The site on this thioesterase domain-containing protein offers a binder little continuous hydrophobic surface. Its strands and loops carry a few nonpolar side chains among acidic and basic ones, so a partner must cover the greasy patches while satisfying charges of both signs. The binder here is a nanobody of 113 residues. All structures and effects on binding are computed, and none has been confirmed by experiment.

Target sequence: MYLKRFKDKEIICDYTIFLSKKYSEEYSKSCGYSKRSIDCIHSTELVTLSLKEYLCLEPIPNGSIHVSQEIEIFMPILYETRLLCKVYLDSSKNIRDKRMVMIKTNYFDSNDKLVASSKGTLLVPAS

Starting nanobody: EVQLVESGGGVVQPGGSLRLSCVASRITYGIRTMAWYRQTPGNQRDWLATIYSRGETDYADSVKGRFTVSRDNAKNTVYLQMNSLRPEDTALYYCRDKVRDYWGQGTLVTVSS

Here is the predicted structure of the unmutated complex.
């Protein structure tokens, strides 16, 4: 059962992401965005890169629905930067034959400063 | 609760070497991203090195090339190999679990002739 081994507020995993300009250029083309300020990453790029790493560690079950994705940026995030991502089971709740799971990711720079936070909500099979 | 215990500190002459150990106990799912810091009296703790859960490492410029962080996941232990020690490396050295936000008690390193 998806993430059942974790209690609410417990850490699921941690990993790093690297914010390369090359990746940002490829992301912008894929999403149809025009070129932007060359020094700062878009919030959607951050979440996409982080989710890619997360899904390698904790694949989402078949039949799951990604209900929502939120992000807060606390300070500008520069390219060519490594971030430590800490992923938590924020909460979970049983809803009939499904389970609503809220997954929080906190992003830290090399100076241990919290630079962003994101929250994803999934509706997954209960079994 | 997580418990981190550092060891391996002592007195060494300039140019000498020491290896510090940090053993984690009472943890679920093993050690994750871990880091070493040091502190002199009246100052904040200075970051020295990080070893990430997947094995990548980062170092402060002041110790790069002289210090090496490593991990033994089977023993829930992180090491700091310190070479070419200088008097300015004299400090209390701390291990930190960067994911669970726990600190050890520290181990004293004194570099003196």
């Amino acid at each position: 059962m998806y993430l059942k081994r974790f209690k609410d507020k417990e850490i699921i995993c941690d990993y790093t992401i690297f914010l390369s300009k090359k990746y940002s250029e490829e992301y912008s083309k894929s999403c149809g965005y025009s070129k932007r300020s060359i020094d700062c990453i878009h919030s959607t790029e951050l979440v996409t890169l982080s989710l890619k790493e997360y899904l390698c560690l904790e694949p989402i079950p078949n039949g799951s629905i990604h209900v929502s994705q939120e992000i807060e940026i606390f300070m500008p995030i520069l390219y060519e930067t490594r971030l430590l991502c800490k992923v938590y089971l924020d909460s979970s709740k049983n809803i009939r034959d499904k389970r609503m799971v809220m997954i929080k990711t906190n992003y830290f720079d090399s100076n241990d400063k919290l630079v962003a936070s994101s929250k994803g909500t999934l509706l997954v099979p209960a079994s | 609760e997580v418990q981190l215990v550092e060891s391996g500190g002592g007195v060494v002459q300039p140019g000498g070497s020491l290896r510090l150990s940090c053993v984690a106990s009472r943890i679920t799912y093993g050690i994750r991203t871990m880091a070493w810091y040091r502190q002199t009296p009246g100052n904040q703790r200075d970051w020295l090195a990080t070893i990430y859960s997947r094995g990548e490492t980062d170092y402060a410029d002041s110790v790069k090339g002289r210090f090496t962080v490593s991990r033994d996941n089977a023993k829930n232990t992180v090491y700091l190999q310190m070479n070419s020690l200088r008097p300015e490396d004299t400090a209390l050295y701390y291990c930190r679990d960067k994911v669970r936000d726990y600190w050890g008690q520290g181990t004293l390193v004194t570099v003196s002739s």

Residues are numbered sequentially along each chain, without an antibody numbering scheme. Every mutation is in the binder and is made on the best design so far, initially the starting nanobody.

## Trial 1

Y52->V and R54->F in CDR2 accompany D101->W in CDR3. Y52 lies against target T16, R82 and L84, while R54 and D101 form salt bridges with target E53 and K86. With these mutations, predicted binding falls sharply. No reliable pose emerges, perhaps because lost charge pairs compound the loss of an aromatic ring. The starting design stays.

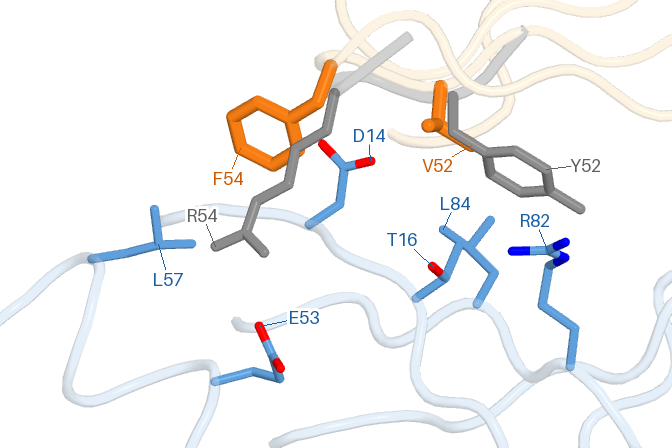
Y52->V and R54->F, laid onto the earlier pose near target T16, E53, R82 and L84, with old side chains gray, new ones orange and target residues blue. Dashes in these pictures mark polar contacts in a single prediction; the text counts only contacts that most of the models share.

## Trial 2

D58->F (CDR2) replaces the salt-bridge partner of target R82. K98->D (CDR3) replaces a lysine that pairs with target D112 and hydrogen-bonds through its backbone to K86. This variant is predicted to underperform the starting design badly and is dropped. Its placement is uncertain, and an aspartate facing D112 plausibly turns attraction into repulsion.

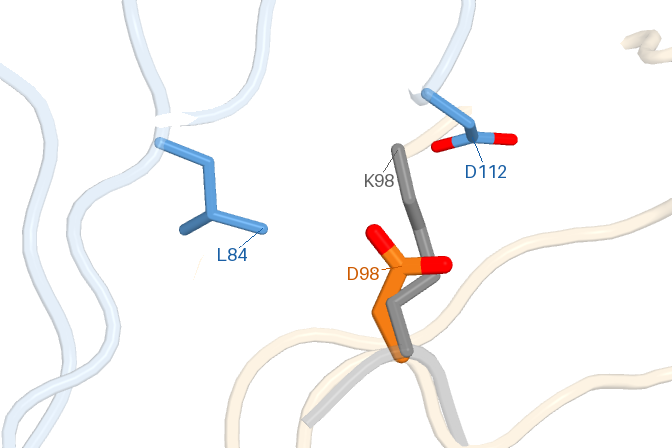
K98->D, laid onto the earlier pose near target L84 and D112.

## Trial 3

T33->A (CDR1) removes a hydroxyl from a residue that hydrogen-bonds to target D14 and touches L84. Y52->W enlarges the ring over target T16, R82 and L84. Their joint effect is a large drop in predicted binding, and neither is kept. The complex is unresolved; a lost hydrogen bond or a crowded ring could be responsible.

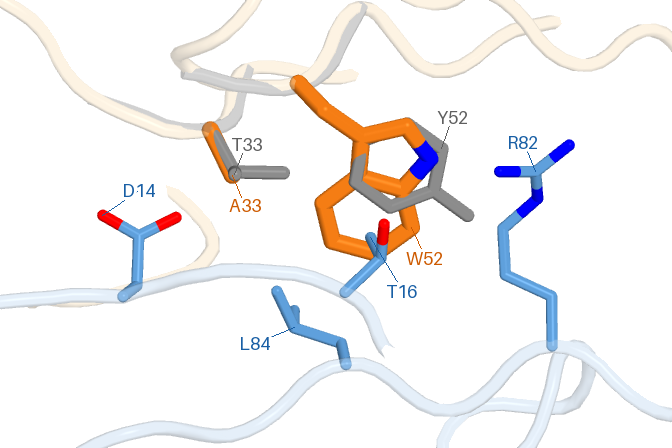
Y52->W and T33->A, laid onto the earlier pose near target D14, T16, R82 and L84.

## Trial 4

Y29->V (CDR1) replaces a tyrosine that rests on target R5 and F6 and hydrogen-bonds to the R5 backbone. Versus the starting design, the variant is predicted to bind far worse and is discarded. It has no dependable pose. Valine is probably too short to reach this target loop, and its side chain cannot hydrogen-bond.

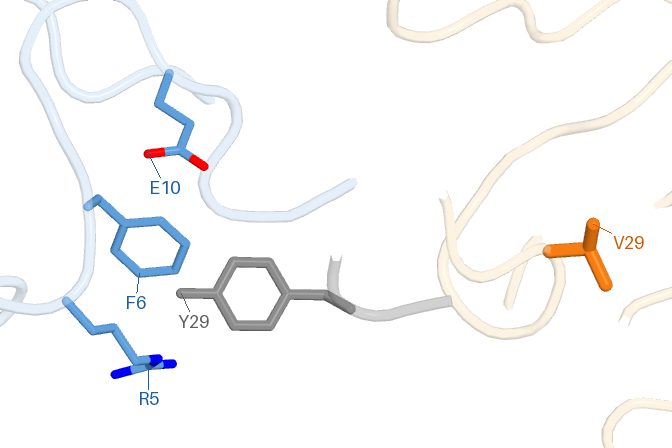
Y29->V, laid onto the earlier pose near target R5, F6 and E10.

## Trial 5

E56->D (CDR2) shortens an acid hydrogen-bonded to target T16, and K98->L removes the charge paired with target D112. If both are applied, computed binding drops steeply, so neither is retained. The docking is uncertain. Leucine cannot pair with D112, though the shorter acid may also contribute.

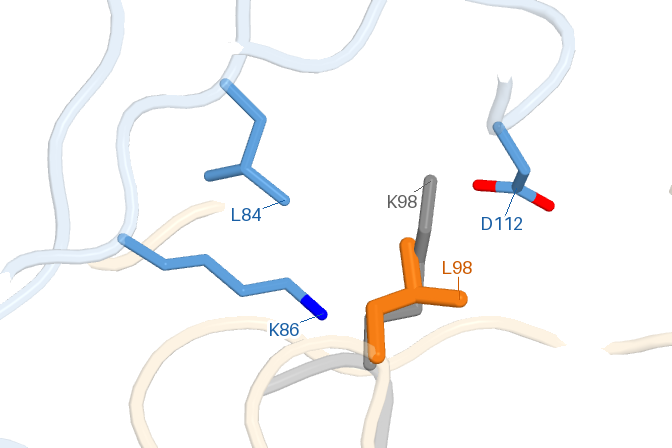
K98->L, laid onto the earlier pose near target L84, K86 and D112.

## Trial 6

R32->Y (CDR1) is combined with Y52->W, over target T16, R82 and L84. R32 touches target I11, hydrogen-bonds to the I12 backbone and forms a salt bridge with D14. The double mutant falls far short of the starting design in predicted binding and is set aside. No clear pose forms, and the bulkier rings may fit poorly against the target strands.

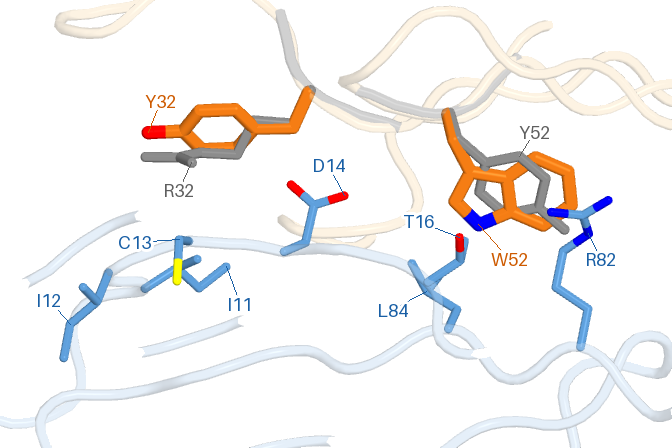
R32->Y and Y52->W, laid onto the earlier pose near target I11 to D14, T16, R82 and L84.

## Trial 7

S53->R (CDR2) replaces a small hydrogen-bond partner of target D14, and K98->T removes the partner of target D112. Together they greatly reduce predicted binding and are dropped. The binder cannot be placed reliably. Arginine suits D14 in charge but may be too large, and threonine leaves D112 without this counter-charge.

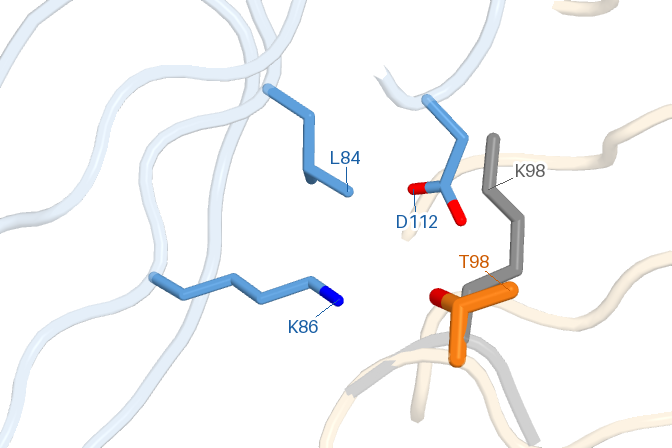
K98->T, with target L84, K86 and D112.

## Trial 8

Y29->F, T33->I and D58->Y replace the polar groups that engage the target R5 backbone, D14 and R82, respectively. Relative to the starting design, modelled binding is much weaker, and none is kept. The pose is doubtful, suggesting that added hydrophobicity does not repay these combined polar losses.

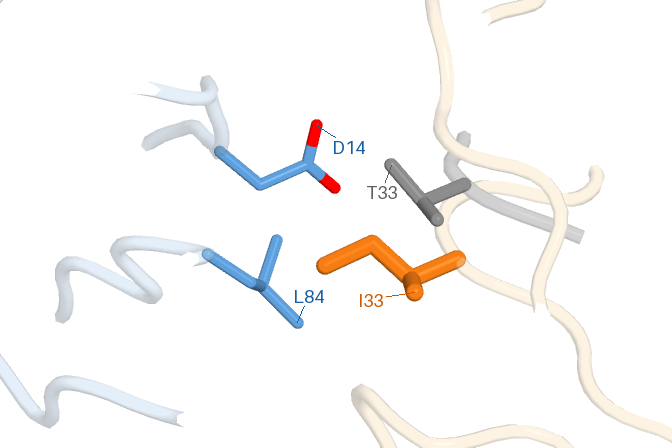
T33->I, with target D14 and L84.

## Trial 9

Y29->R, Y52->F and K98->L alter the contacts with target R5 and F6, the patch around L84, and D112, respectively. With all three applied, expected binding declines sharply, and the starting design stands. No trustworthy pose separates their effects, though arginine near target R5 and the missing lysine could both disturb charge matching.

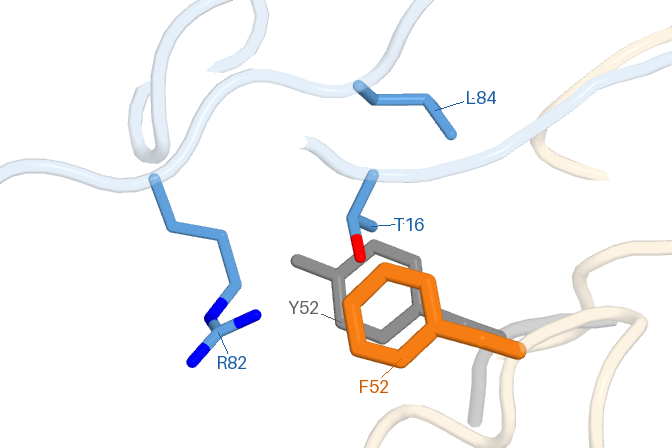
Y52->F, with target T16, R82 and L84.

## Trial 10

V99->I (CDR3) adds one carbon to a side chain touching target I11 and D14. The variant is predicted to underperform the starting design by a wide margin and is dropped. Its binding mode is unresolved. So large an effect from so small an addition suggests that space here is tight.

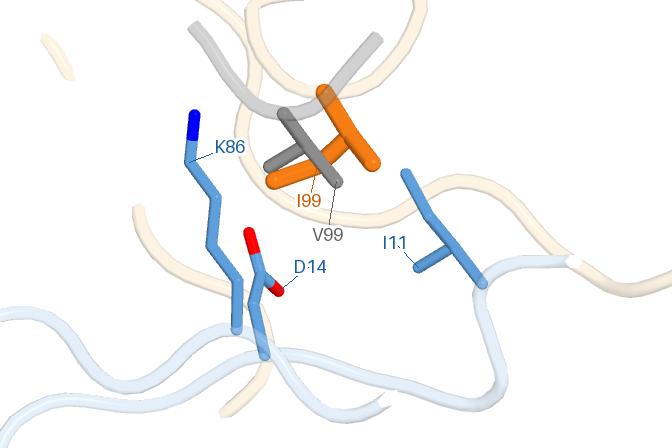
V99->I, with target I11, D14 and K86.

## Trial 11

T28->R (CDR1) replaces a threonine with no consistent target contact. It raises predicted binding, and the variant becomes the best design so far. R28 lies against target E10, forms a salt bridge with it and hydrogen-bonds to the R5 backbone. Its length and charge probably let it reach partners that threonine cannot.

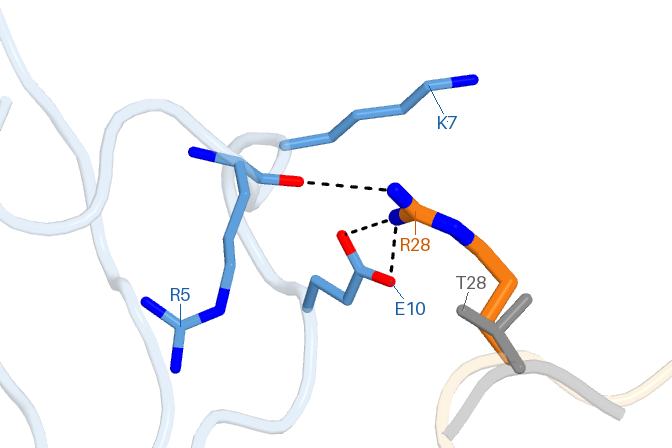
T28->R, with target R5, K7 and E10.

## Trial 12

Y52->N removes the ring over target T16, R82 and L84, while S53->H enlarges a partner of target D14. Against the best design so far, the pair is predicted to bind far worse and is discarded. No convincing pose appears. Asparagine may cover L84 poorly, and histidine may crowd D14.

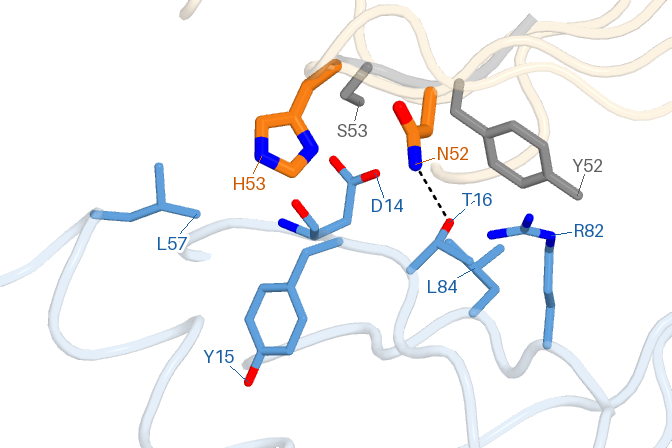
S53->H and Y52->N, with target D14, Y15, T16, L57, R82 and L84.

## Trial 13

D58->G removes a side chain that now only grazes target R82. If it is applied, predicted binding falls steeply, so D58 stays. The pose becomes uncertain. That faint contact does not explain the loss; longer-range attraction or added backbone flexibility may be involved.

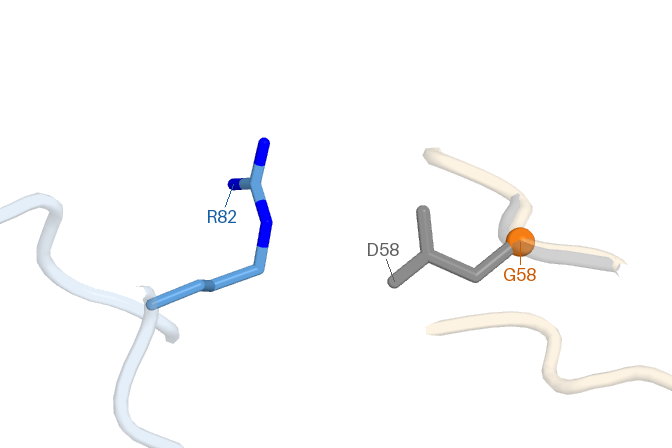
D58->G, laid onto the earlier pose near target R82.

## Trial 14

R28->T, R32->G and E56->P are made together. R28 engages target R5 and E10, R32 engages I11, I12 and D14, and E56 just brushes T16. The variant trails the best design so far by a large predicted margin and is dropped. T28 makes no lasting contact, G32 scarcely reaches D14, and binder D101 loses its salt bridge to K86. P56 settles against R82 and the binder's T33 backbone bonds to D14, but these gains apparently cannot offset the losses.

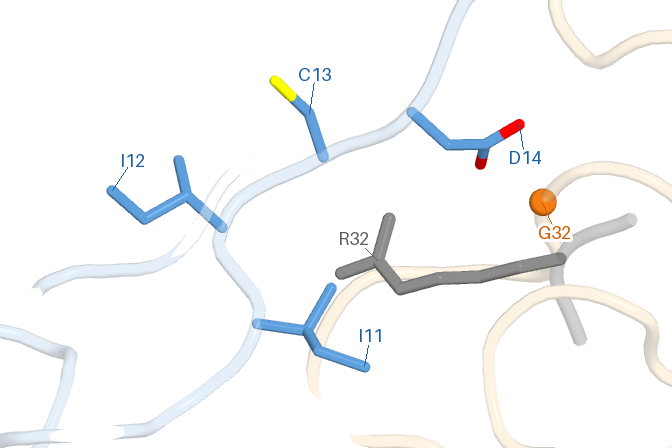
R32->G, with target I11, I12, C13 and D14.

## Trial 15

R32->G and R54->G remove the arginines paired with target D14 and E53. The effect is a large reduction in modelled binding, and neither is kept. No firm pose remains. Glycine supplies neither charge nor packing surface and may loosen both CDR loops.

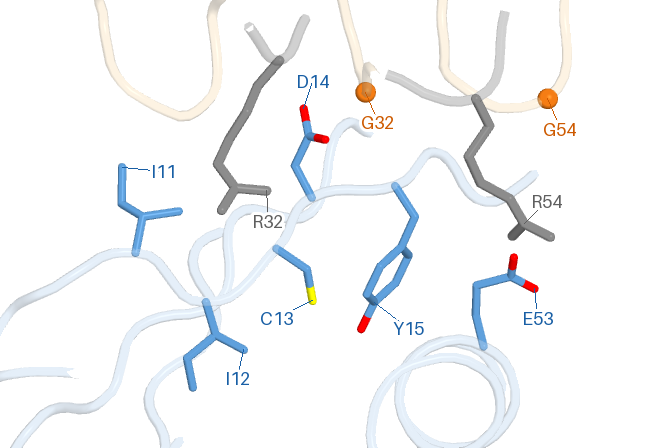
R32->G and R54->G, with target I11 to Y15 and E53.

## Trial 16

R32->L replaces the arginine contacting target I11, I12 and D14, and Y52->F removes the hydroxyl from the ring over target T16, R82 and L84. Versus the best design so far, the variant is predicted to bind better, and both mutations carry forward. F52 keeps the same neighbours, L32 only brushes I11 and D14, and binder D101 loses its salt bridge to K86. The contacts do not explain the gain, although burying fewer polar groups could lower the cost of shedding water.

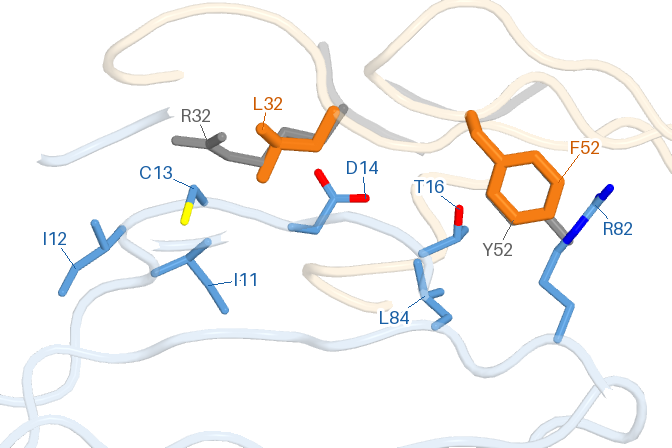
Y52->F and R32->L, with target I11 to D14, T16, R82 and L84.

## Trial 17

F52->Y restores the hydroxyl over target T16, R82 and L84, and D58->F replaces the acid at the margin of R82. With both applied, predicted binding drops sharply, and neither is retained. The placement is unreliable. Earlier designs accommodate Y52, so suspicion falls more on losing the acid at 58.

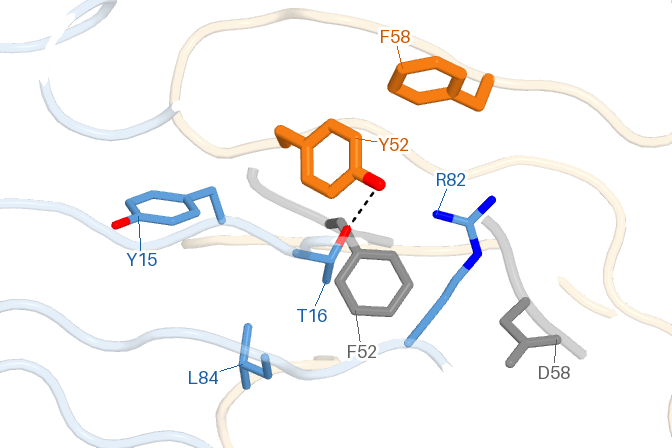
F52->Y and D58->F, with target Y15, T16, R82 and L84.

## Trial 18

Y29->Q replaces the tyrosine engaging target R5 and F6. This variant roughly matches the best design so far in predicted binding, and Y29 stays. Q29 still touches F6 and hydrogen-bonds to E10 and the I11 backbone, while binder R28 approaches the like-charged target K7. Unlike valine, glutamine seems to have the reach and polarity to compensate for the ring.

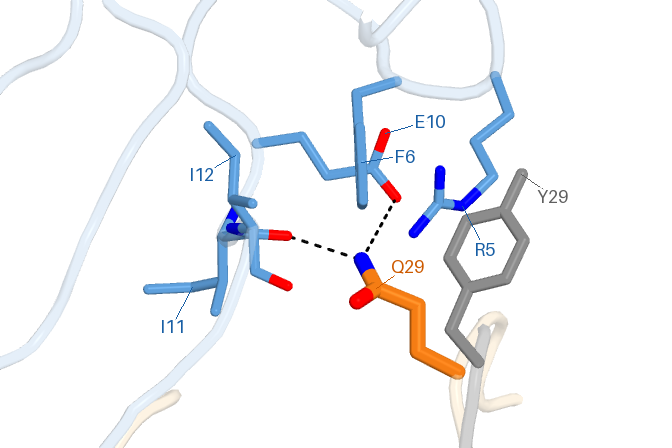
Y29->Q, with target R5, F6, E10, I11 and I12.

## Trial 19

D58->E lengthens the acid grazing target R82. In CDR3, R96->H replaces an arginine paired with target D112, and V99->A shrinks a residue touching target I11, D14 and K86. Together they improve predicted binding and are kept. E58 forms a salt bridge with R82, H96 has no persistent contact, and A99 lightly touches its old neighbours and Y88. Binder L32 now meets target C13 and the T33 backbone bonds to D14, although R28 sits near K7. Longer reach at 58 and more room at 99 may allow a closer fit, but no mutation is isolated.

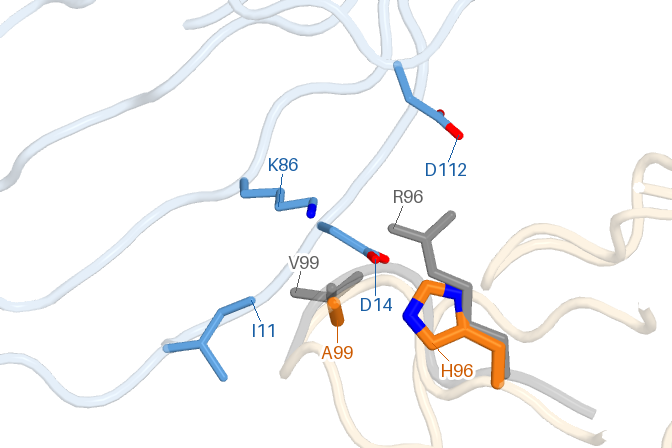
V99->A and R96->H, with target I11, D14, K86 and D112.

## The final design

The best design overall carries T28->R, R32->L, Y52->F, D58->E, R96->H and V99->A. It has a confidently modelled interface and is predicted to bind far better than the starting nanobody.

Final sequence: EVQLVESGGGVVQPGGSLRLSCVASRIRYGILTMAWYRQTPGNQRDWLATIFSRGETEYADSVKGRFTVSRDNAKNTVYLQMNSLRPEDTALYYCHDKARDYWGQGTLVTVSS

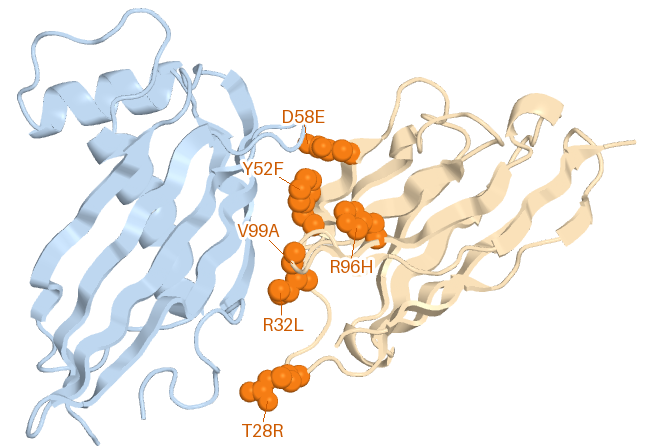
The final complex, with the target pale blue, the binder pale orange and side chains that differ from the start as orange spheres.

## What the predictions favor

The predictions favor a binder with a compact centre and matched charges around it. Centrally, binder F52 covers target T16, R82 and L84, L32 meets I11 and C13, R100 lies against I11, and the small hydroxyl residues T33 and S53 hydrogen-bond to D14. At the target's N-terminal loop, they favor arginine at binder position 28 for E10, and a long hydrogen-bonding side chain, tyrosine or glutamine, at 29.

Elsewhere, they favor an acid at binder position 58 for target R82, arginine at 54 for E53, and lysine at 98 for D112. Support for positions 33, 53, 54 and 98 comes only from combined mutations. Not every salt bridge appears necessary, since those of binder R32, R96 and D101 disappear in designs predicted to improve.

Single mutations argue against valine at 29, glycine at 58 and added bulk at 99. Combined mutations suggest also avoiding glycine at 32, aromatic rings at 58, and side chains at 52 that are much smaller or larger than phenylalanine.